Biochemist: How does a minibinder grip a surface where greasy leucines and methionines lie among charged side chains? The target is an Ltp family lipoprotein from Kocuria.

Target sequence: MSQDSAARKVQDYVALMGFSREGLIDQLGYEGFSPEEAAAAVDQAGIDYNAQAAKKAEDYVSLMGFSQQGLIEQLEFDGFTPEQAAHGVDAAHPDYMAQAVKKGKEYLDVQGFSRQGLIEQLEFDGFTPEQAAHGATGNGL

Starting binder: MTRIERLAQEALDSGDPEKRERVRDAVRKARERGETLGAVLRRAEGKVTFEDQLVLYALVKEIENE

Backbone model:
């Protein structure tokens, strides 16, 4: 339970995937480090949280479909600041037309939709009208 | 094995075993209620961290293969 152990864990985590400051502190807490030890190690690591947000955004859009607004909101939930989340989403540069198709498929795996119903759901999720229409067409509706 | 599959396996292997078991039980109960596993994953979106989403993904896949 030394600072060297905490610093090593921080480097391992950020090498694995993107983390917010709060997320790293939470991970170190899970490892048994005190809040003070975790905060010190994280703050001393010199982490570029804009780059971390971009990495996280890339992994999110690989895992599931997101609108631009939905991805920003998810990154904020993960503990990124609004500025870090916006930067990360912009830097990841997702193909939101493809994301709308992916999100539409996720909905159709759960329940049936009319074309108009899926469009409305995708628009509610934050897709633009063009993206939502593309999402429906890409799923055969 | 995709990057997401690798990350999900690492999240599952490194997580709190008690939390993992509670999540596994919740997924099984949702399935018993007739929910699709896709519905379970959709409900978590926006409500859990990425790391918890990975654990859920891994457990859903594990239960699908039972």
């Amino acid at each position: 339970m030394s600072q060297d152990s905490a610093a090593r864990k921080v480097q391992d985590y950020v090498a694995l995937m993107g983390f917010s400051r709060e997320g790293l502190i939470d991970q170190l807490g899970y490892e048994g480090f005190s809040p003070e030890e975790a905060a010190a190690a994280v703050d001393q690591a010199g982490i570029d949280y804009n780059a971390q947000a971009a990495k996280k955004a890339e992994d999110y859009v690989s895992l599931m479909g997101f609108s631009q607004q939905g991805l920003i909101e998810q990154l904020e939930f993960d503990g990124f600041t609004p500025e870090q989340a916006a930067h990360g989403v912009d830097a990841a540069h997702p193909d939101y037309m493809a994301q709308a198709v992916k999100k539409g498929k996720e909905y159709l795996d759960v329940q049936g939709f009319s074309r108009q119903g899926l469009i409305e759901q995708l628009e509610f999720d934050g897709f633009t009208p063009e993206q939502a229409a593309h999402g429906a067409t890409g799923n055969g509706l | 094995m995709t990057r997401i599959e690798r990350l999900a396996q690492e999240a599952l292997d490194s997580g709190d075993p008690e939390k993992r078991e509670r999540v596994r039980d919740a997924v099984r109960k949702a399935r018993e209620r007739g929910e699709t596993l896709g519905a379970v994953l959709r409900r978590a979106e926006g409500k859990v961290t990425f790391e918890d989403q990975l654990v859920l993904y891994a457990l859903v896949k594990e239960i699908e293969n039972e």

Structural biologist: It has to cover nonpolar patches while accommodating the charges beside them. Every structure and effect on binding here is computed rather than measured.

Biochemist: Does Leu41Phe, in the binder's third helix, give better affinity?

Structural biologist: Yes, better predicted affinity. Leucine makes no steady contact, whereas phenylalanine reaches the target's Leu63 and Met64, probably covering more nonpolar surface. This variant becomes the parent.

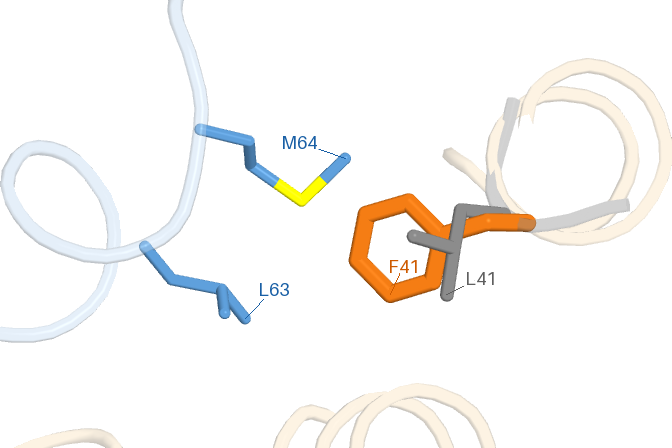
Leu41Phe beside target Leu63 and Met64, with the old side chain gray, the new one orange and target residues blue. Throughout, dashed lines are the polar contacts of just the one model drawn; the discussion ignores those that don't recur across predictions.

Biochemist: Should we expect improvement from the loop swap Thr36Ser?

Structural biologist: No, expect a steep decline. Threonine only grazes the target's Val110, yet with serine the binder cannot be placed reliably. So faint a contact doesn't explain that.

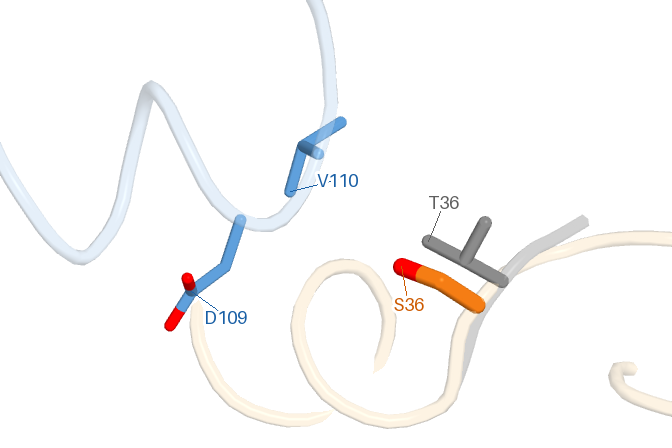
Thr36Ser near target Asp109 and Val110.

Biochemist: How do you rate Ile4His together with Tyr57Phe?

Structural biologist: Most likely very harmful. In the parent, Ile4 in helix 1 rests against the target's Asp59, Ser62 and Leu63, and Tyr57 in helix 4 also meets Leu63. The variant has no dependable binding mode. Polar histidine may suit that patch poorly, or the tyrosine hydroxyl may matter; the effects can't be separated.

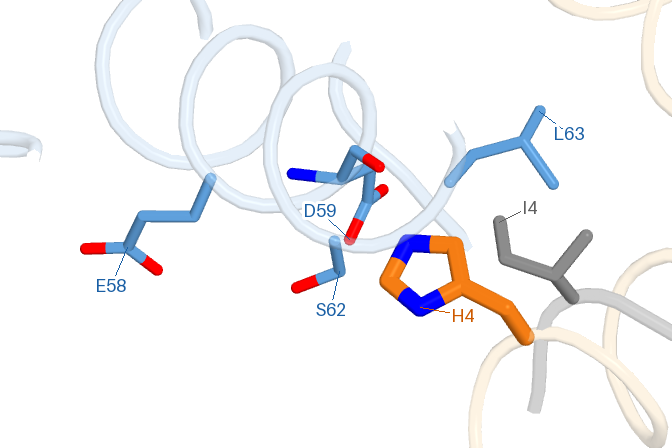
Ile4His with target Glu58, Asp59, Ser62 and Leu63.

Biochemist: Is Glu10Ile in helix 1 worth making?

Structural biologist: Probably, yes: a large gain in binding is predicted. Glutamate hardly reaches the target's Leu16, while isoleucine settles against it. Hydrocarbon is presumably a better neighbor for leucine than a carboxylate is. This is the new parent.

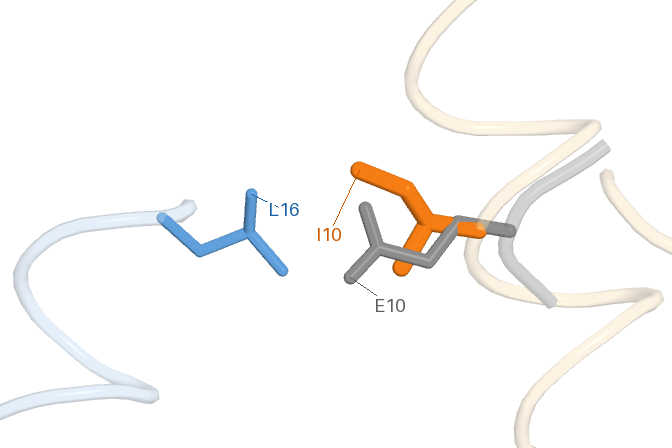
Glu10Ile beside target Leu16.

Biochemist: Would binding suffer with Val48Ile?

Structural biologist: Yes, it is predicted to suffer. Either residue hydrogen-bonds through its backbone to the target's Gln74, so the contacts leave the drop unexplained. Extra bulk may sit awkwardly in this binder loop.

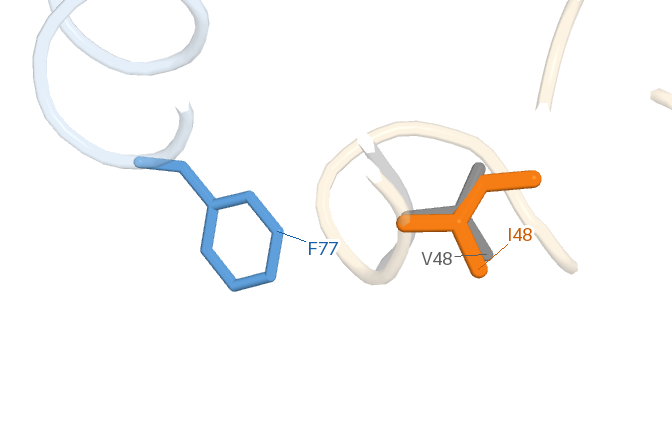
Val48Ile near target Phe77.

Biochemist: Does Thr36Ser combined with Arg42Leu beat the parent's affinity?

Structural biologist: Yes, the modelled affinity is better. Ser36 skims the target's Val110 as threonine did. In helix 3, Leu42 keeps arginine's contacts with the target's Glu106 and Tyr107 without putting a positive charge near its Lys103. The binder's Glu45 also gains target Phe66 and no longer lies close to the like-charged Glu106, while binder Leu54 gains target Leu63. Relieved repulsion is plausible, especially as Thr36Ser alone fared badly in an earlier parent, but Arg42Leu is never seen alone. Both swaps carry forward.

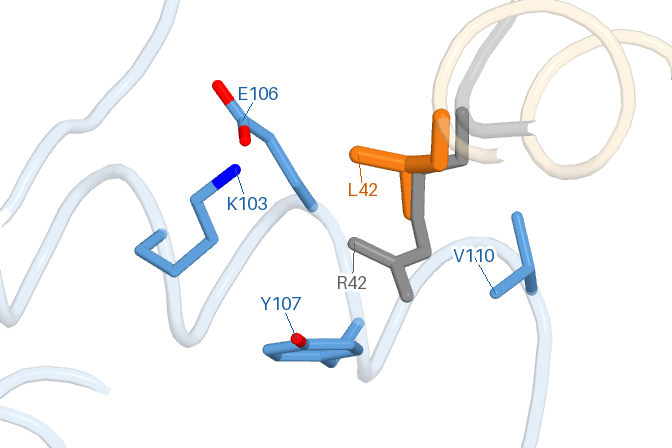
Arg42Leu with target Lys103, Glu106, Tyr107 and Val110.

Biochemist: Should Arg3Asn plus Glu45Trp improve the binder?

Structural biologist: No, expect a severe decline, with no trustworthy docking. The parent's Arg3, in helix 1, forms a salt bridge with target Asp59 and a hydrogen bond to the Leu16 backbone. Its loop residue Glu45 pairs with target Lys103 and lies against Met64 and Phe66. Neutral replacements cannot keep those salt bridges, though either swap could be responsible.

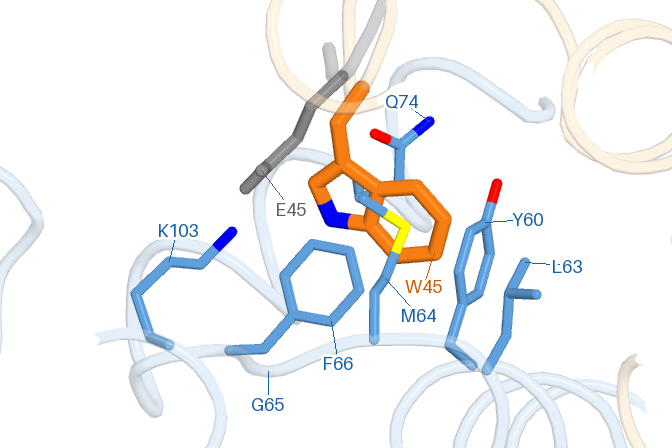
Glu45Trp laid onto the parent's pose, among target residues including Met64, Phe66 and Lys103.

Biochemist: What's your rating of Glu51Asp in helix 4?

Structural biologist: Very harmful, most likely. Glutamate leans on the target's Phe19 and forms a salt bridge with Lys56. Aspartate only brushes Met17, Phe19 and Gln27. It has the same charge but is a methylene shorter, apparently too short to reach the lysine.

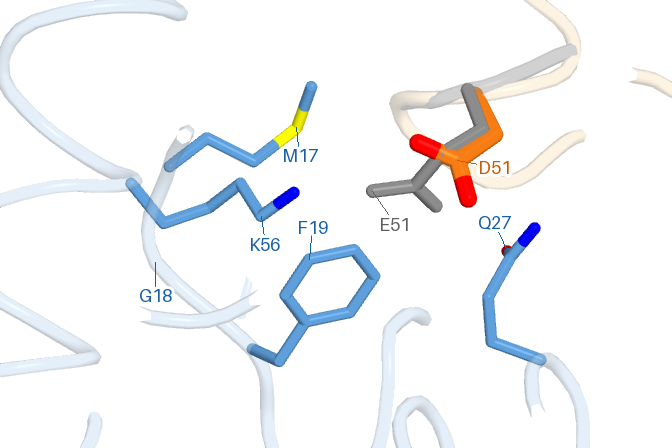
Glu51Asp near target Met17, Phe19, Gln27 and Lys56.

Biochemist: Is Ile10Phe worthwhile?

Structural biologist: Not for binding; no real change is expected. The ring keeps target Leu16 and adds Tyr13 and Met17, and the binder's Glu51 also picks up Met17. Perhaps covering Leu16 supplies most of the benefit available here. The parent keeps isoleucine.

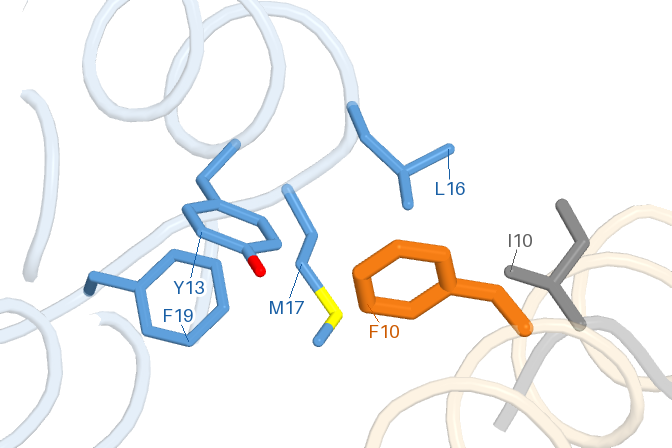
Ile10Phe with target Tyr13, Leu16, Met17 and Phe19.

Biochemist: Would Ile4Leu hurt binding?

Structural biologist: Yes, badly, in the prediction. Leucine retains target Ser62 and Leu63 but loses Asp59, and the binder's Glu45 again lies near the target's negative Glu106. These side chains are isomers, so the position of the branch seems to matter for fit.

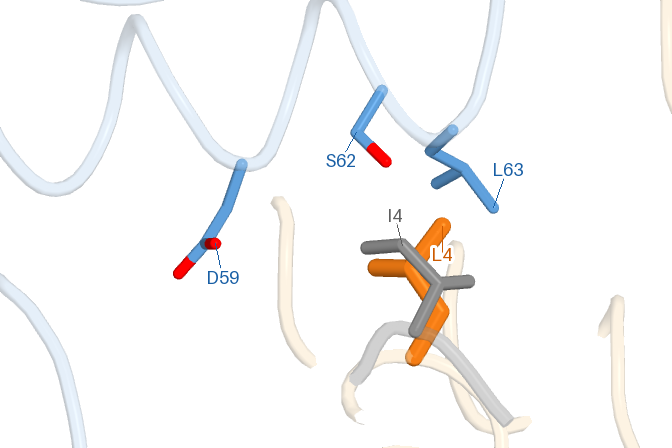
Ile4Leu against target Asp59, Ser62 and Leu63.

Biochemist: Does Gly46Ile give better affinity?

Structural biologist: No, far poorer predicted affinity, and the binder's placement becomes uncertain. This loop glycine makes a backbone hydrogen bond to the target's Gln74. Glycine permits backbone angles and close approaches that isoleucine resists, and the bond may depend on them.

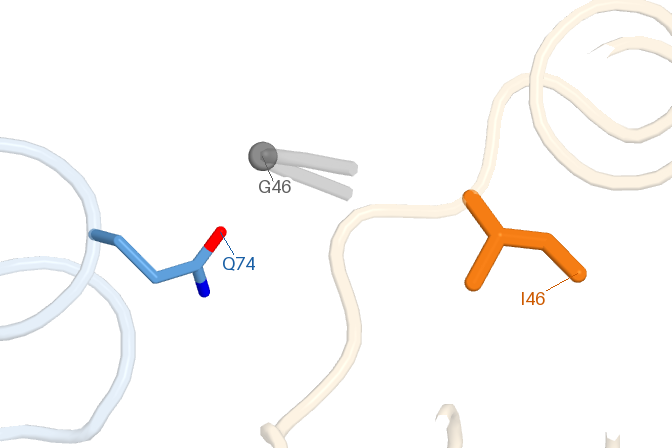
Gly46Ile laid onto the parent's pose beside target Gln74.

Biochemist: Should we expect Glu45Lys to help?

Structural biologist: No, expect a decline. Lysine still lies against target Met64 and Phe66, but the salt bridge to Lys103 becomes a meeting of positive charges, the likely cause. The binder's Leu42 also loses target Tyr107.

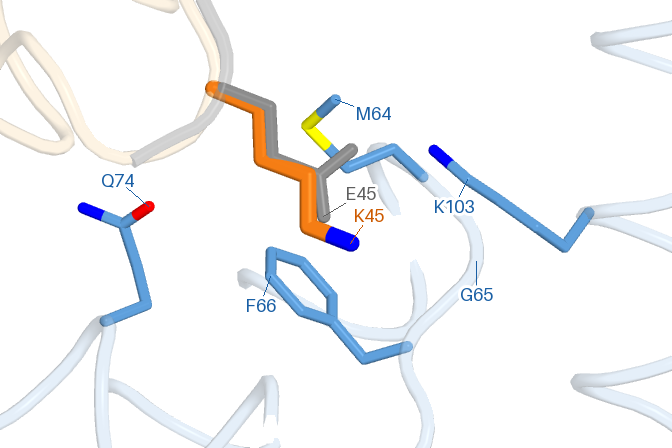
Glu45Lys among target residues including Met64, Phe66 and Lys103.

Biochemist: How would you rate Ala39Gln in helix 3?

Structural biologist: Harmful, most likely. Both residues touch the target's Val110, and with glutamine the binder's Glu45 sits near the like-charged target Glu106. A longer, polar side chain may match valine poorly and nudge the interface.

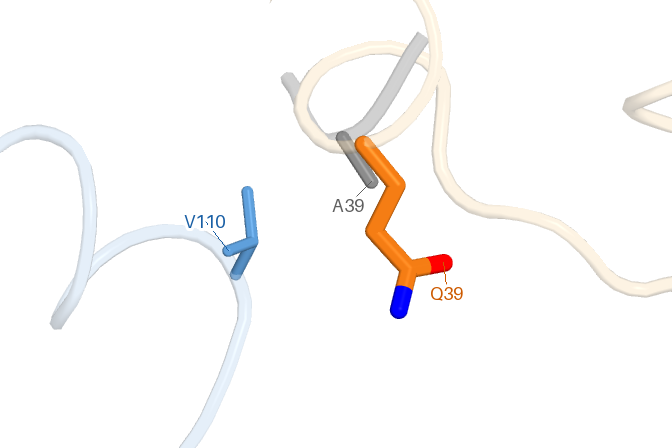
Ala39Gln beside target Val110.

Biochemist: Is Lys47Ile worth a try?

Structural biologist: Probably not; binding is predicted to fall sharply, with no credible arrangement of the complex. Lysine has only glancing contact with the target's Phe77, which hardly accounts for that. Isoleucine might distort the binder loop, whose flanking residues both bond to target Gln74.

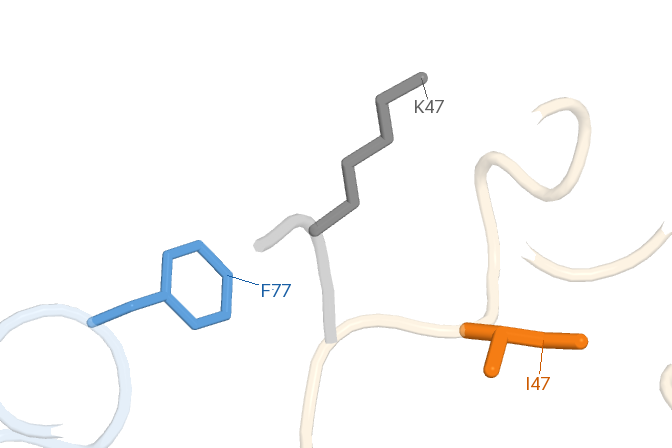
Lys47Ile laid onto the parent's pose near target Phe77.

Biochemist: Would binding suffer from Arg6Met in helix 1?

Structural biologist: No, it should hold steady. Arginine scarcely meets the target's Leu16 and methionine makes no lasting contact, so little seems at stake. The parent stays unchanged.

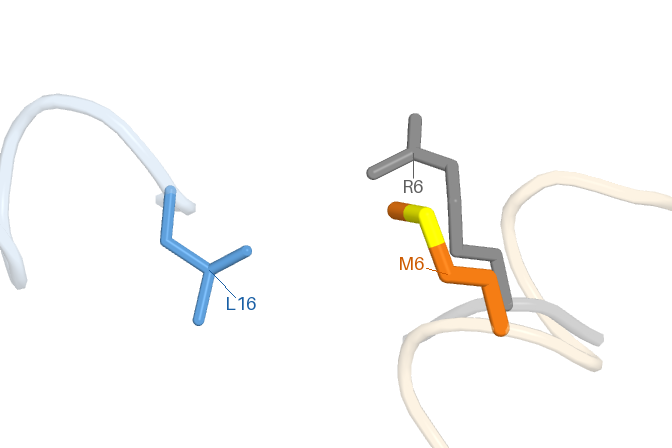
Arg6Met near target Leu16.

Biochemist: Do Leu7Met and Leu54Phe together raise affinity?

Structural biologist: No, computed affinity is much poorer, and the docking is unresolved. The parent's Leu7, in helix 1, nestles against target Leu16 and Met17, while Leu54, in helix 4, meets Leu63. Both replacements are hydrophobic, suggesting a problem of shape, but neither can be singled out.

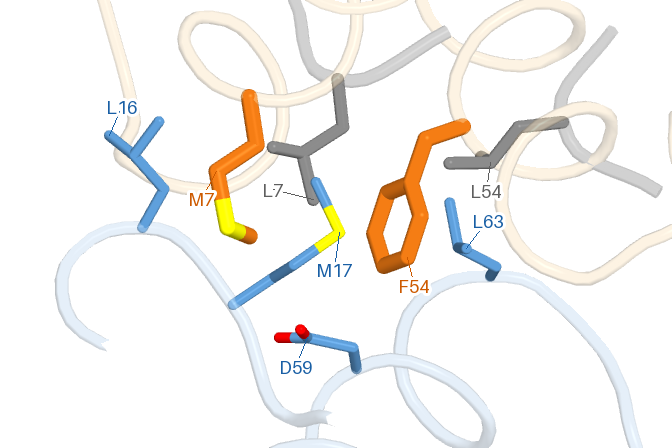
Leu7Met and Leu54Phe with target Leu16, Met17, Asp59 and Leu63.

Biochemist: Should we expect improvement from Phe50Met in helix 4?

Structural biologist: No, expect a large decline, with no convincing bound position. Phe50 sits among the target's Met17, Lys56, Asp59, Tyr60 and Leu63, with backbone hydrogen bonds to Tyr60 and Asp78. Flexible methionine probably cannot fill that space as a rigid ring does.

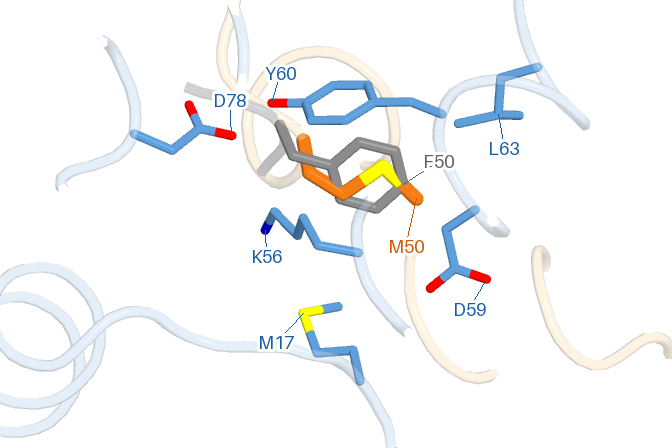
Phe50Met amid target Met17, Lys56, Asp59, Tyr60, Leu63 and Asp78.

Biochemist: Which design comes out best overall?

Structural biologist: The one carrying Glu10Ile, Thr36Ser, Leu41Phe and Arg42Leu. It is predicted to bind far better than the start, with a confidently modelled interface.

Final binder: MTRIERLAQIALDSGDPEKRERVRDAVRKARERGESLGAVFLRAEGKVTFEDQLVLYALVKEIENE

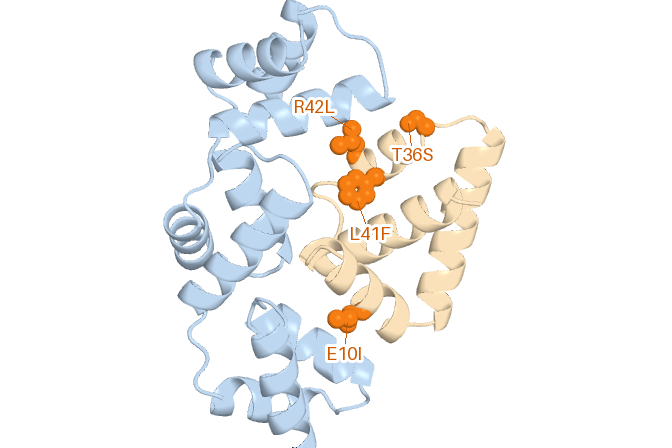
The final complex, with the target pale blue, the binder pale orange and side chains that differ from the start as orange spheres.

Biochemist: So what does this target want from a binder?

Structural biologist: The predictions favor well-fitted nonpolar cover. That means an aromatic ring at binder position 50, Phe41 over target Leu63 and Met64, and Ile4, Leu54 and Tyr57 around Leu63. Target Leu16 suits the binder's Leu7 and either isoleucine or phenylalanine at 10. Farther along, the models favor small Ala39 against target Val110 and, at least alongside Ser36, neutral Leu42 against Tyr107.

They also favor matched charges with enough reach: binder Glu51 to target Lys56, Glu45 to Lys103 and, less directly established, Arg3 to Asp59. The binder's Gly46, Lys47 and Val48 loop is best left intact for its backbone bonds to target Gln74. The things to avoid are positive charge near target Lys103, a shortened acid at binder position 51, isoleucine in that loop, and the assumption that similar hydrophobic side chains are interchangeable.